The target was the UPF0179 protein VNG_1401C from Halobacterium salinarum.

Target sequence: MPITLLGPRLADPGTEFVYHGPADDCEGCPYRQQCLNLTEGVRYEVTDVREGGQVLDCAVHDEGAVAVDVEPTTIPATVPSKGAYAGSKGKLAGPCPHTECPSHEFCEPAGASFDTEYQIAEIDGEPPHDHCALDRDLTLVEFAPAER

Starting nanobody, numbered sequentially along the chain: AVQLQASGGGFVQPGGSLRLSCAASGFVSSSYSMGWFRQAPGKEREFVSAITRRGINTYYADSVKGRFTISRDNSKNTVYLQMNSLRAEDTATYYCARVRLYYGGSLISESDVDVWGQGTQVTVSS

A model of the two together, with the target as the first chain:
């Protein structure tokens, strides 16, 4: 239901992003109200592109902005495998210095904090790494959206 | 309205191949785990294959491993099931499904399905 503005390169159904709040440059934008109707820290999915993708002026997006419909979605994350199933709660295993690991984006996911316990909405399965350099036993899951 | 439309079924000889398609409408299928189930005459509907929403993991029933491949094309909002080396026991109505995975691949069943598609018939006969 919520509508927001994204740069044209990101305005495709299925695109996901974490909302970080309004940019200072949004002041004076005629579409500011649409930019501000989201909750900070929540991951959103684009569900539809409005007005055939008409590009609007927006100070935040250098190439203008496109109006899209969005919904809160789950955050993909790795958790310790013990006790991980849909309906349980899980916590990130902790920071990892290995930014080259194919799982790193799930071990330090945008929109989640290391000190917070999240409800697990779904189990994806094995993480994309072959071996965890920190010897962690991890499962890839979907943390439920904060608004749910 | 959320809908799943399966197509691509037909008659094929043993050892042959078919590719099933599942076109989704009313939602972005690449944001959900998707799967295939089948029901042979006189039998319960059973799990065939699933692909997770992140696309990192795929799952298969033991009876189809090595012969069937699930895939998706995000640009067409479509999930596929490539069925090779078909056998008479693969004869069934095949259903596309949107699924929620509670335990990953080890316990996928009808109870994990939140949206069913219309079936498409696959018949393997000489």
């Amino acid at each position: 239901m919520p509508i927001t503005l994204l740069g044209p390169r990101l305005a495709d159904p299925g695109t996901e992003f974490v909302y970080h709040g309004p940019a200072d440059d949004c002041e004076g934008c005629p579409y500011r109200q649409q930019c501000l109707n989201l909750t900070e820290g929540v991951r959103y999915e684009v569900t539809d592109v409005r007005e055939g993708g008409q590009v609007l002026d927006c100070a935040v997006h250098d190439e203008g902005a496109v109006a899209v419909d969005v919904e809160p979605t789950t955050i993909p994350a790795t958790v310790p495998s013990k006790g991980a199933y849909a309906g349980s709660k899980g916590k990130l295993a902790g920071p990892c210095p290995h930014t080259e690991c194919p799982s790193h984006e799930f071990c330090e996911p945008a929109g989640a904090s290391f000190d917070t316990e999240y409800q697990i909405a779904e189990i994806d399965g094995e993480p994309p790494h072959d071996h965890c350099a920190l010897d962690r036993d991890l499962t890839l899951v979907e943390f439920a959206p904060a608004e749910r | 309205a959320v809908q799943l439309q399966a197509s691509g079924g037909g008659f094929v000889q043993p050892g042959g191949s078919l590719r099933l398609s599942c076109a989704a409408s009313g939602f972005v299928s690449s944001s959900y785990s998707m799967g295939w189930f089948r029901q042979a005459p006189g039998k319960e509907r059973e799990f065939v294959s699933a692909i997770t929403r992140r696309g990192i993991n795929t799952y298969y029933a033991d009876s189809v491993k090595g012969r069937f491949t699930i895939s998706r094309d995000n640009s067409k909002n479509t999930v596929y099931l490539q069925m090779n080396s078909l056998r008479a026991e693969d004869t069934a109505t095949y259903y596309c499904a949107r699924v929620r995975l509670y335990y990953g691949g080890s316990l996928i069943s009808e109870s994990d399905v939140d949206v069913w598609g219309q079936g498409t018939q696959v018949t393997v006969s000489s």

All structures and binding outcomes described here were computational predictions, and none was measured.

The first mutant carried p.Arg53Tyr in CDR2 with p.Leu101Lys and p.Tyr102Leu in CDR3. In the starting design, the initial baseline, Arg53 formed a salt bridge with target Glu122 and a hydrogen bond to Thr74, while the backbones of Leu101 and Tyr102 paired with those of target Ile123 and Ala86. Computed binding went down sharply, and no reliable pose emerged. Losing the salt bridge may have contributed, although the edits could not be separated.

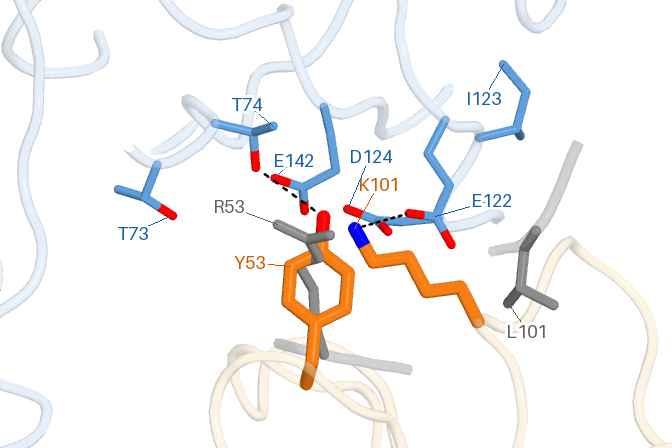
The edits p.Arg53Tyr and p.Leu101Lys with target Thr74, Glu122 and Ile123, showing old side chains in gray, new ones in orange and target residues in blue. These views use one predicted model apiece and draw its polar contacts as dashes; the discussion ignores those that don't recur across predictions.

The next mutant combined p.Val28Thr, p.Thr52Ser and p.Gly104Pro. Val28 in CDR1 had rested on target Pro13 and Thr52 in CDR2 on target Asp124, while Gly104 in CDR3 grazed target Ile123. Computed binding fell far below the baseline. The binder could not be placed with confidence, and the modest original contacts did not explain so large a loss.

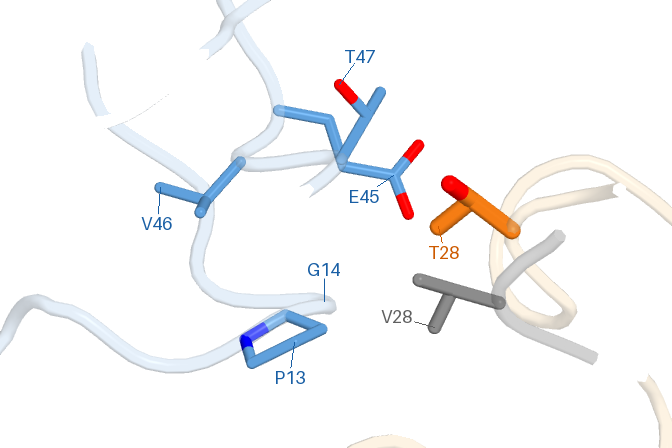
The edit p.Val28Thr with target Pro13, Gly14 and Glu45.

With p.Arg53Met and p.Arg54Met, adjacent CDR2 charges were neutralized. Arg53 had paired with target Glu122, and Arg54 with target Glu16 and Glu142. A large drop in computed binding followed, leaving the pose uncertain. Methionine is long and flexible but cannot form salt bridges, which suggested that this acidic patch needed polar or charged partners.

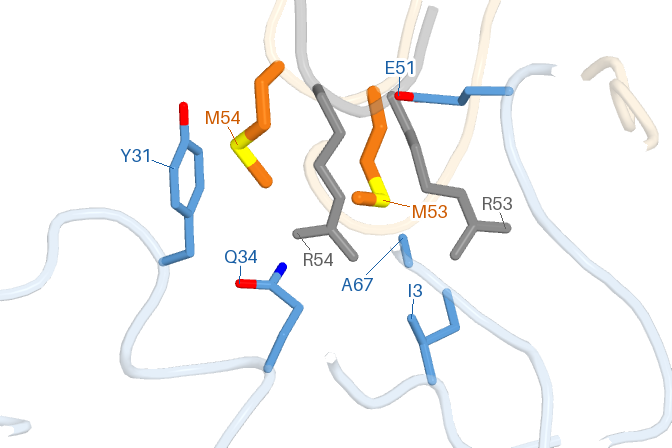
The edits p.Arg53Met and p.Arg54Met with target Tyr31, Gln34 and Glu51, the old binder overlaid on the new pose.

The edits p.Thr52Lys, p.Tyr103Trp and p.Gly104Ile enlarged residues that had lain against target Asp124, Tyr85 and, lightly, Ile123, respectively. Computed binding went down steeply, with no dependable model of the complex. Lysine could in principle have paired with the target aspartate, but crowding at any of these positions may have outweighed that attraction.

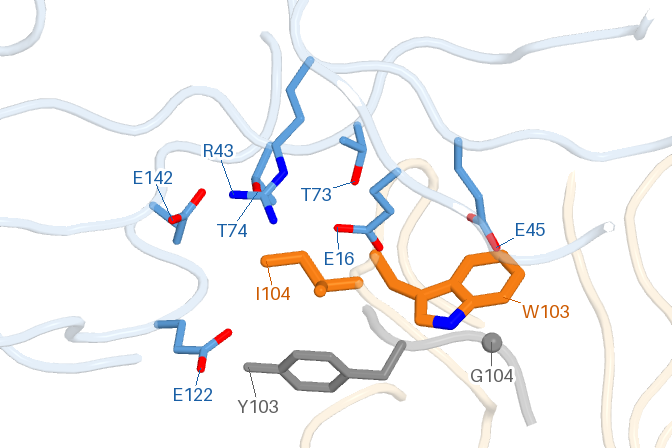
The edits p.Gly104Ile and p.Tyr103Trp with target Glu16, Arg43 and Glu45, the old binder overlaid on the new pose.

Another mutant joined p.Val28Ser, p.Asn57Ser and p.Tyr102Arg. Val28 had touched target Pro13 and Tyr102 target Ala86, while Asn57 in CDR2 hydrogen-bonded to the target backbone at Asp124 and Glu126. Computed binding was much lower, and the new contacts could not be assigned. Serine may have been too short to reproduce the asparagine's bonds.

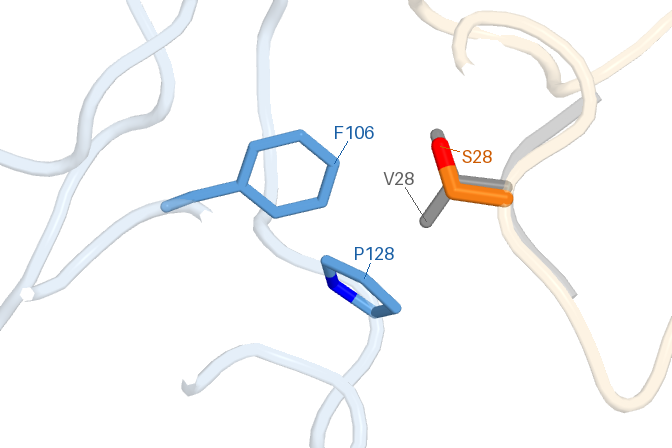
The edit p.Val28Ser with target Phe106 and Pro128, the old binder overlaid on the new pose.

In CDR2, p.Thr52His and p.Ile56Phe replaced the threonine beside target Asp124 and the isoleucine lying on target Phe106 and Pro128. The pair sent computed binding far down and yielded no trustworthy pose. One or both rings may have lacked room.

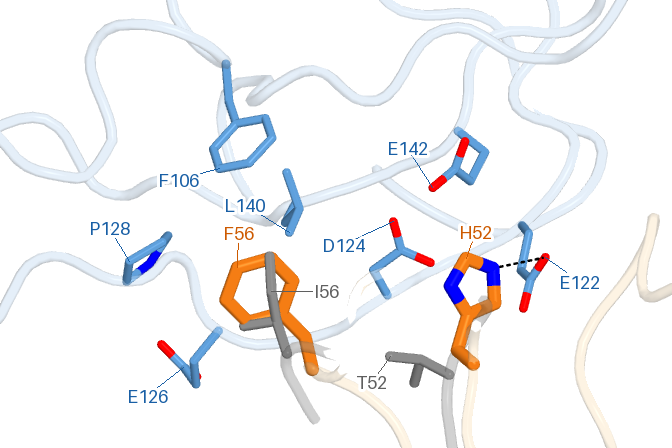
The edits p.Ile56Phe and p.Thr52His with target Phe106, Asp124 and Pro128.

Next came p.Arg54Tyr with p.Tyr102Arg. Arg54 had bridged target Glu16 and Glu142 while lying near the like charge of target Arg43, and Tyr102 had contacted target Ala86. Computed binding was essentially unchanged, and the baseline was retained. Tyr54 hydrogen-bonded to target Glu16 and lay against Pro76. Binder Arg53 gained a salt bridge to target Glu142, perhaps compensating for those lost, though binder Ile56 left target Pro128. Arg102 kept the backbone bond to target Ala86, an interaction that does not require a particular side chain.

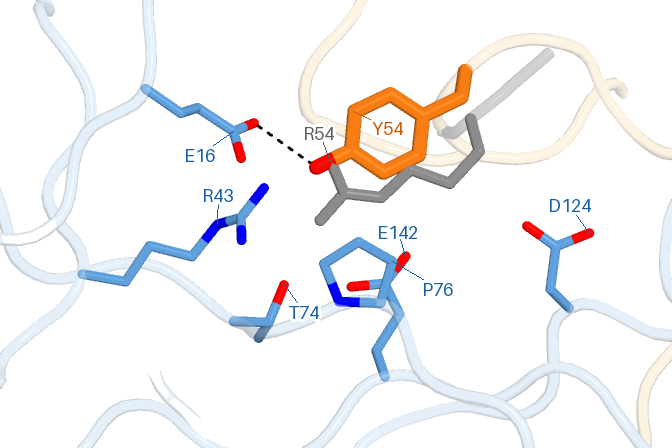
The edit p.Arg54Tyr with target Glu16, Arg43, Pro76 and Glu142.

The edits p.Asn57Glu and p.Arg100Leu altered side chains that bonded to the target backbone, Asn57 at Asp124 and Glu126, and Arg100 of CDR3 at Ala121. Computed binding dropped heavily, and the pose was unresolved. Both edits removed hydrogen-bond donors and made the binder more negative, which probably suited this acidic surface poorly.

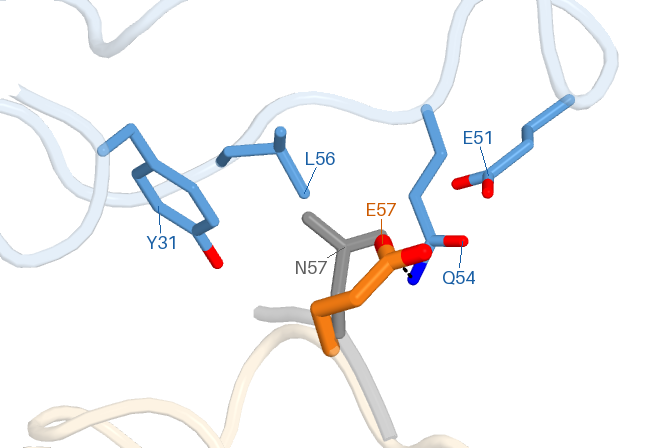
The edit p.Asn57Glu with target Tyr31, Glu51 and Gln54, the old binder overlaid on the new pose.

The following mutant paired p.Arg54Tyr, at the arginine bridging target Glu16 and Glu142, with p.Gly104Pro, at the glycine skimming target Ile123. Computed binding probably went down. Tyr54 again hydrogen-bonded to target Glu16, Pro104 settled against target Ile123, and binder Arg53 gained salt bridges to target Glu45 and Glu142. These plausible contacts gave no clear reason for a decline.

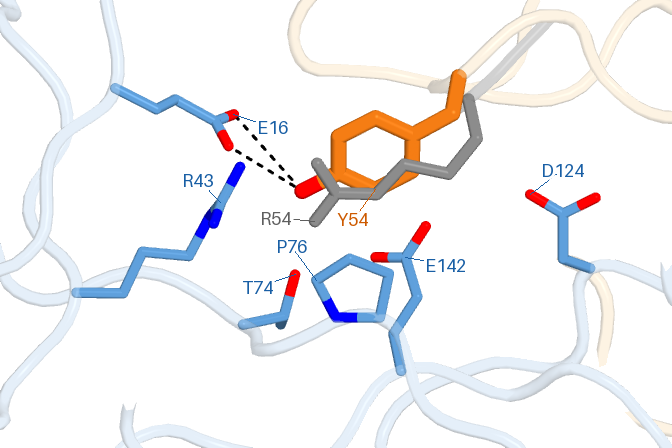
The edit p.Arg54Tyr with target Glu16, Pro76 and Glu142.

The edits p.Val28Asn, p.Tyr103Leu and p.Gly104Ser changed the residues next to target Pro13, Tyr85 and Ile123, respectively. Computed binding went down. Binder Asn28 and Ser30 took over from Ser31 in bonding to target Glu45, but Leu103 and Ser104 made only glancing contacts, and binder Arg100 and Leu101 lost interactions with target Glu122. The missing aromatic packing against target Tyr85 was one plausible cause.

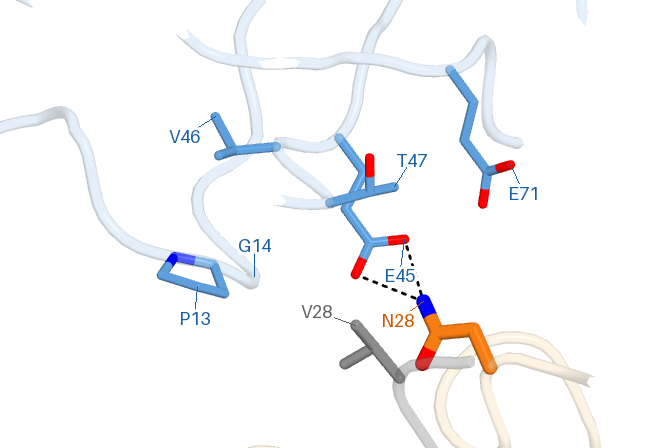
The edit p.Val28Asn with target Pro13, Gly14 and Glu45.

A further mutant contained p.Val28Thr, p.Tyr32Ala and p.Asn57Ala. Val28 had met target Pro13, Tyr32 in CDR1 had no stable target contact, and Asn57 had held the target backbone around Gly125. The fall in computed binding was large, and no convincing complex formed in the model. Alanine could not supply the asparagine's hydrogen bonds, and removing the tyrosine may also have unsettled the binder's own loops.

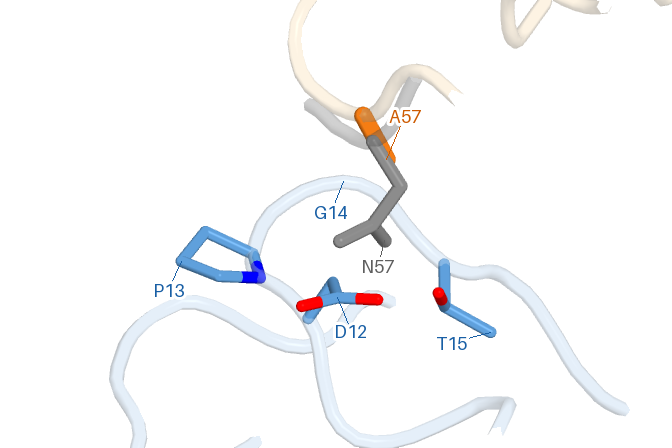
The edit p.Asn57Ala with target Asp12, Pro13 and Gly14, the old binder overlaid on the new pose.

Both p.Asn57Glu and p.Tyr59Ala replaced CDR2 side chains that hydrogen-bonded to the backbone of target Asp124. Computed binding went far down, and the binder's position became uncertain. The likely costs were the loss of these bonds and a new negative charge near target Asp124 and Glu126.

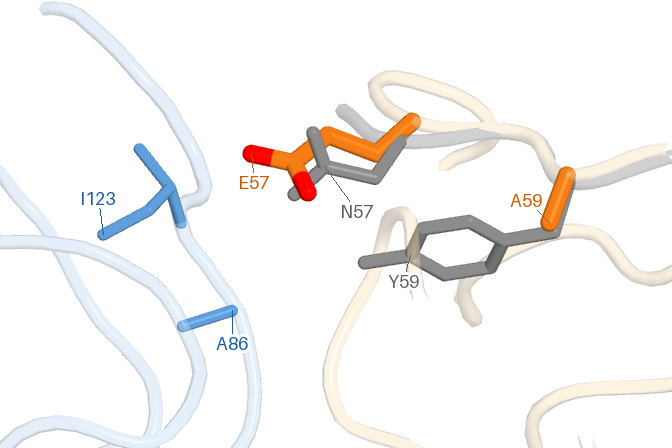
The edits p.Asn57Glu and p.Tyr59Ala with target Ala86 and Ile123, the old binder overlaid on the new pose.

The edit p.Val28Thr, at the contact with target Pro13, was then combined with p.Ser109Arg, at a CDR3 position with no persistent target contact. Computed binding went up, and this mutant became the baseline. Thr28 only brushed target Pro13 and Gly14, and Arg109 found no steady partner. Binder Arg54 gained a bond to the backbone of target Thr74, while binder Ser33 and Leu101 lost bonds to target Glu122. The contacts did not explain the gain, although added positive charge might have favored the acidic target at longer range.

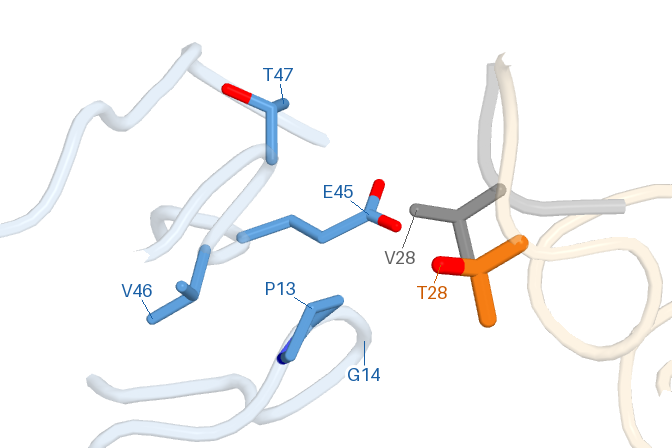
The edit p.Val28Thr with target Pro13, Gly14 and Glu45.

On this background, p.Thr28Val was tested with p.Tyr102Arg and p.Gly104Pro. Thr28 had lightly touched target Pro13 and Gly14, Tyr102 had bonded to target Ala86, and Gly104 had grazed target Ile123. Computed binding rose, and all three edits entered the baseline. Val28 regained its packing against target Pro13, Arg102 preserved the backbone bond, and Pro104 and Leu101 both pressed on target Ile123. Binder Arg53 also gained a salt bridge to target Glu16. Proline may have stiffened CDR3 while adding nonpolar contact, but its presence in earlier, poorer mutants implied that any benefit depended on context.

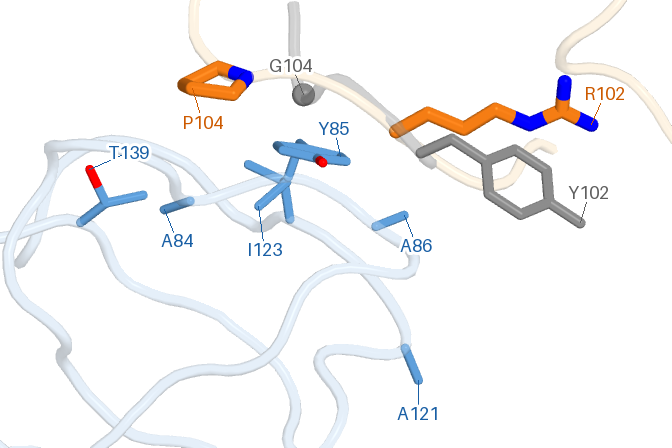
The edits p.Tyr102Arg and p.Gly104Pro with target Tyr85, Ala86 and Ile123.

The next mutant introduced p.Ser33Asn, p.Val99Tyr and p.Pro104Trp. In the current baseline, Ser33 in CDR1 hydrogen-bonded to target Glu122, Val99 in CDR3 just reached that glutamate, and Pro104 lay on target Ile123. Computed binding went down sharply, without a credible pose. Every replacement was larger, so crowding was a reasonable but untested explanation.

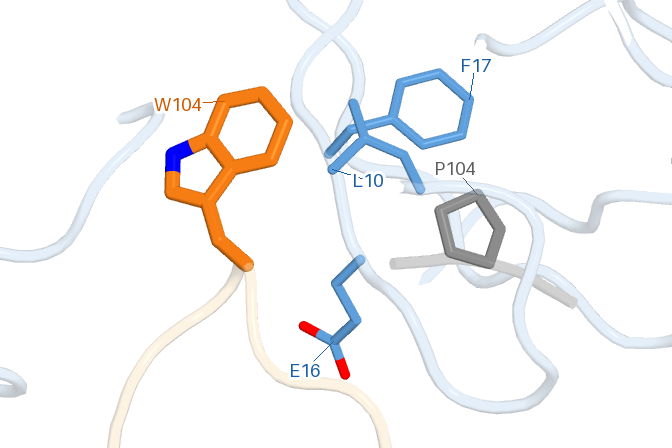
The edit p.Pro104Trp with target Leu10, Glu16 and Phe17, the old binder overlaid on the new pose.

The edits p.Ser33Ala, p.Thr52Gly and p.Arg54Tyr all involved partners of target carboxylates: Ser33 had engaged Glu122, Thr52 had engaged Asp124, and Arg54 had bridged Glu16 and Glu142. Computed binding fell steeply, and no pose could be trusted. Because Tyr54 had been tolerated once before, the loss of the two hydroxyl groups, or the cumulative loss of polar contacts, seemed the likelier cause.

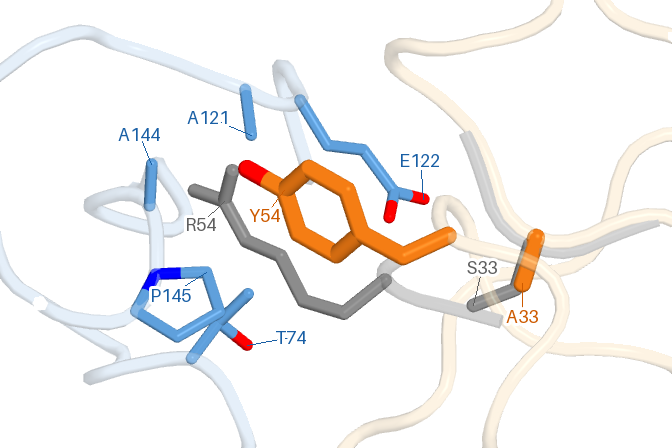
The edits p.Arg54Tyr and p.Ser33Ala with target Thr74, Ala121 and Glu122, the old binder overlaid on the new pose.

Another mutant brought together p.Thr52Ser, p.Ile56Phe and p.Ile108Pro. Thr52 had hydrogen-bonded to target Asp124, Ile56 had covered target Phe106 and Pro128, and Ile108 in CDR3 had made no lasting target contact. Computed binding went up slightly, and the edits were carried forward. Ser52 kept the hydrogen bond, while Phe56 extended the packing to target Leu140. Pro108 had no steady partner, but binder Pro104 now also met target Ala84 and Tyr85. The phenyl ring may have covered the hydrophobic patch more fully, which would make His52 the likelier problem in the earlier Phe56 mutant.

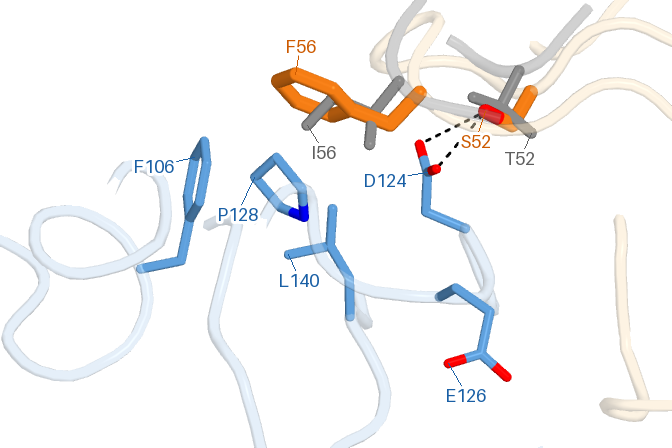
The edits p.Ile56Phe and p.Thr52Ser with target Phe106, Asp124, Pro128 and Leu140.

The edits p.Ser52Arg and p.Arg102Tyr changed the serine bonded to target Asp124 and the arginine whose backbone paired with target Ala86. The result was a large decrease in computed binding and an ill-defined pose. Tyr102 had served in earlier baselines, so suspicion fell on Arg52. As with lysine and histidine there, the side chain may have been too large, however suitable its charge.

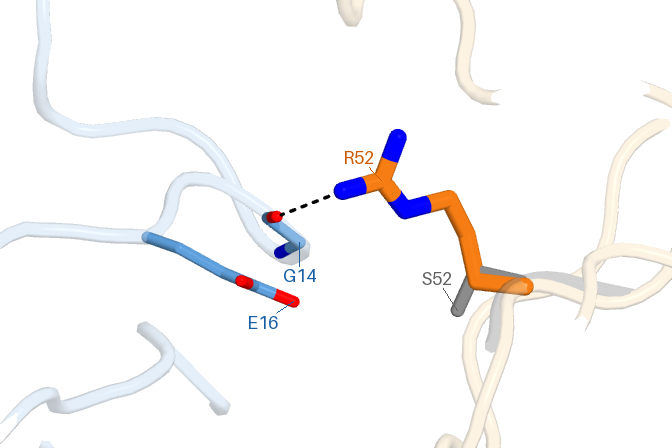
The edit p.Ser52Arg with target Gly14 and Glu16, the old binder overlaid on the new pose.

The edits p.Arg54His, p.Phe56His and p.Asn57Tyr were made together in CDR2. Arg54 had paired with target Glu16 and Glu142, Phe56 had lain on target Phe106, Pro128 and Leu140, and Asn57 had bonded to target Asp124 and Glu126. Computed binding went far down, and the new contacts were indeterminate. Charge pairing, hydrophobic packing and backbone recognition may all have suffered at once.

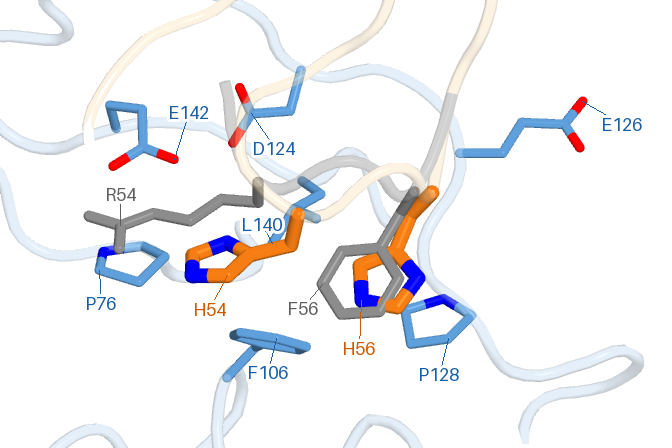
The edits p.Arg54His and p.Phe56His with target Pro76, Phe106, Pro128 and Glu142.

The best design overall therefore differed from the start by p.Thr52Ser, p.Ile56Phe, p.Tyr102Arg, p.Gly104Pro, p.Ile108Pro and p.Ser109Arg. Its computed binding was far above that of the starting nanobody, and its interface was predicted with moderate confidence.

Its sequence was: AVQLQASGGGFVQPGGSLRLSCAASGFVSSSYSMGWFRQAPGKEREFVSAISRRGFNTYYADSVKGRFTISRDNSKNTVYLQMNSLRAEDTATYYCARVRLRYPGSLPRESDVDVWGQGTQVTVSS

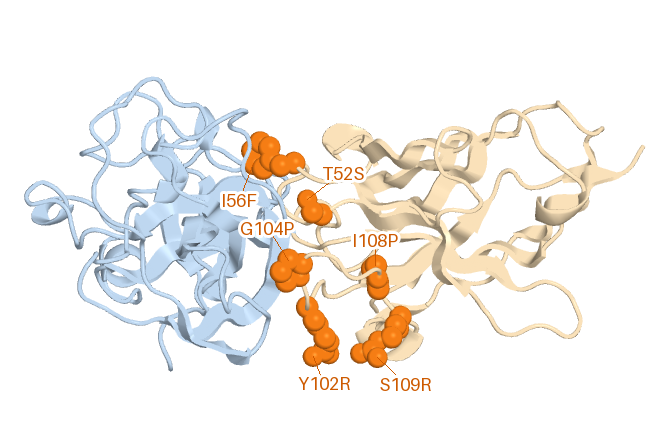
The whole final complex, with the target in pale blue, the binder in pale orange and side chains that differ from the start as orange spheres.

Taken together, the predictions favored a binder whose CDR2 met the target's acidic strands with positive charge and hydrogen-bond donors. Binder Arg53 and Arg54 faced target Glu16 and Glu142, although tyrosine at 54 was tolerated in one combination. A small hydroxyl-bearing residue at binder position 52 suited target Asp124, and binder Asn57 and Tyr59 held the neighboring target backbone. Position 56 called for a hydrophobic side chain, isoleucine or phenylalanine, against target Phe106 and Pro128, with the ring also reaching Leu140.

In CDR3, the predictions favored keeping Arg100 bonded to target Ala121, the backbones of positions 101 and 102 paired with target Ile123 and Ala86, and Tyr103 against target Tyr85. Pro104 added packing in the best design, while Val28 and Ser31 of CDR1 met target Pro13 and Glu45. The predictions disfavored mutants that put a bulky residue at binder position 52 or 104, replaced Arg53 or Asn57, or brought negative charge toward the acidic surface. Since every mutant carried several edits, these preferences remained inferences from combinations, and the same edit could accompany a computed gain in one setting and a large loss in another.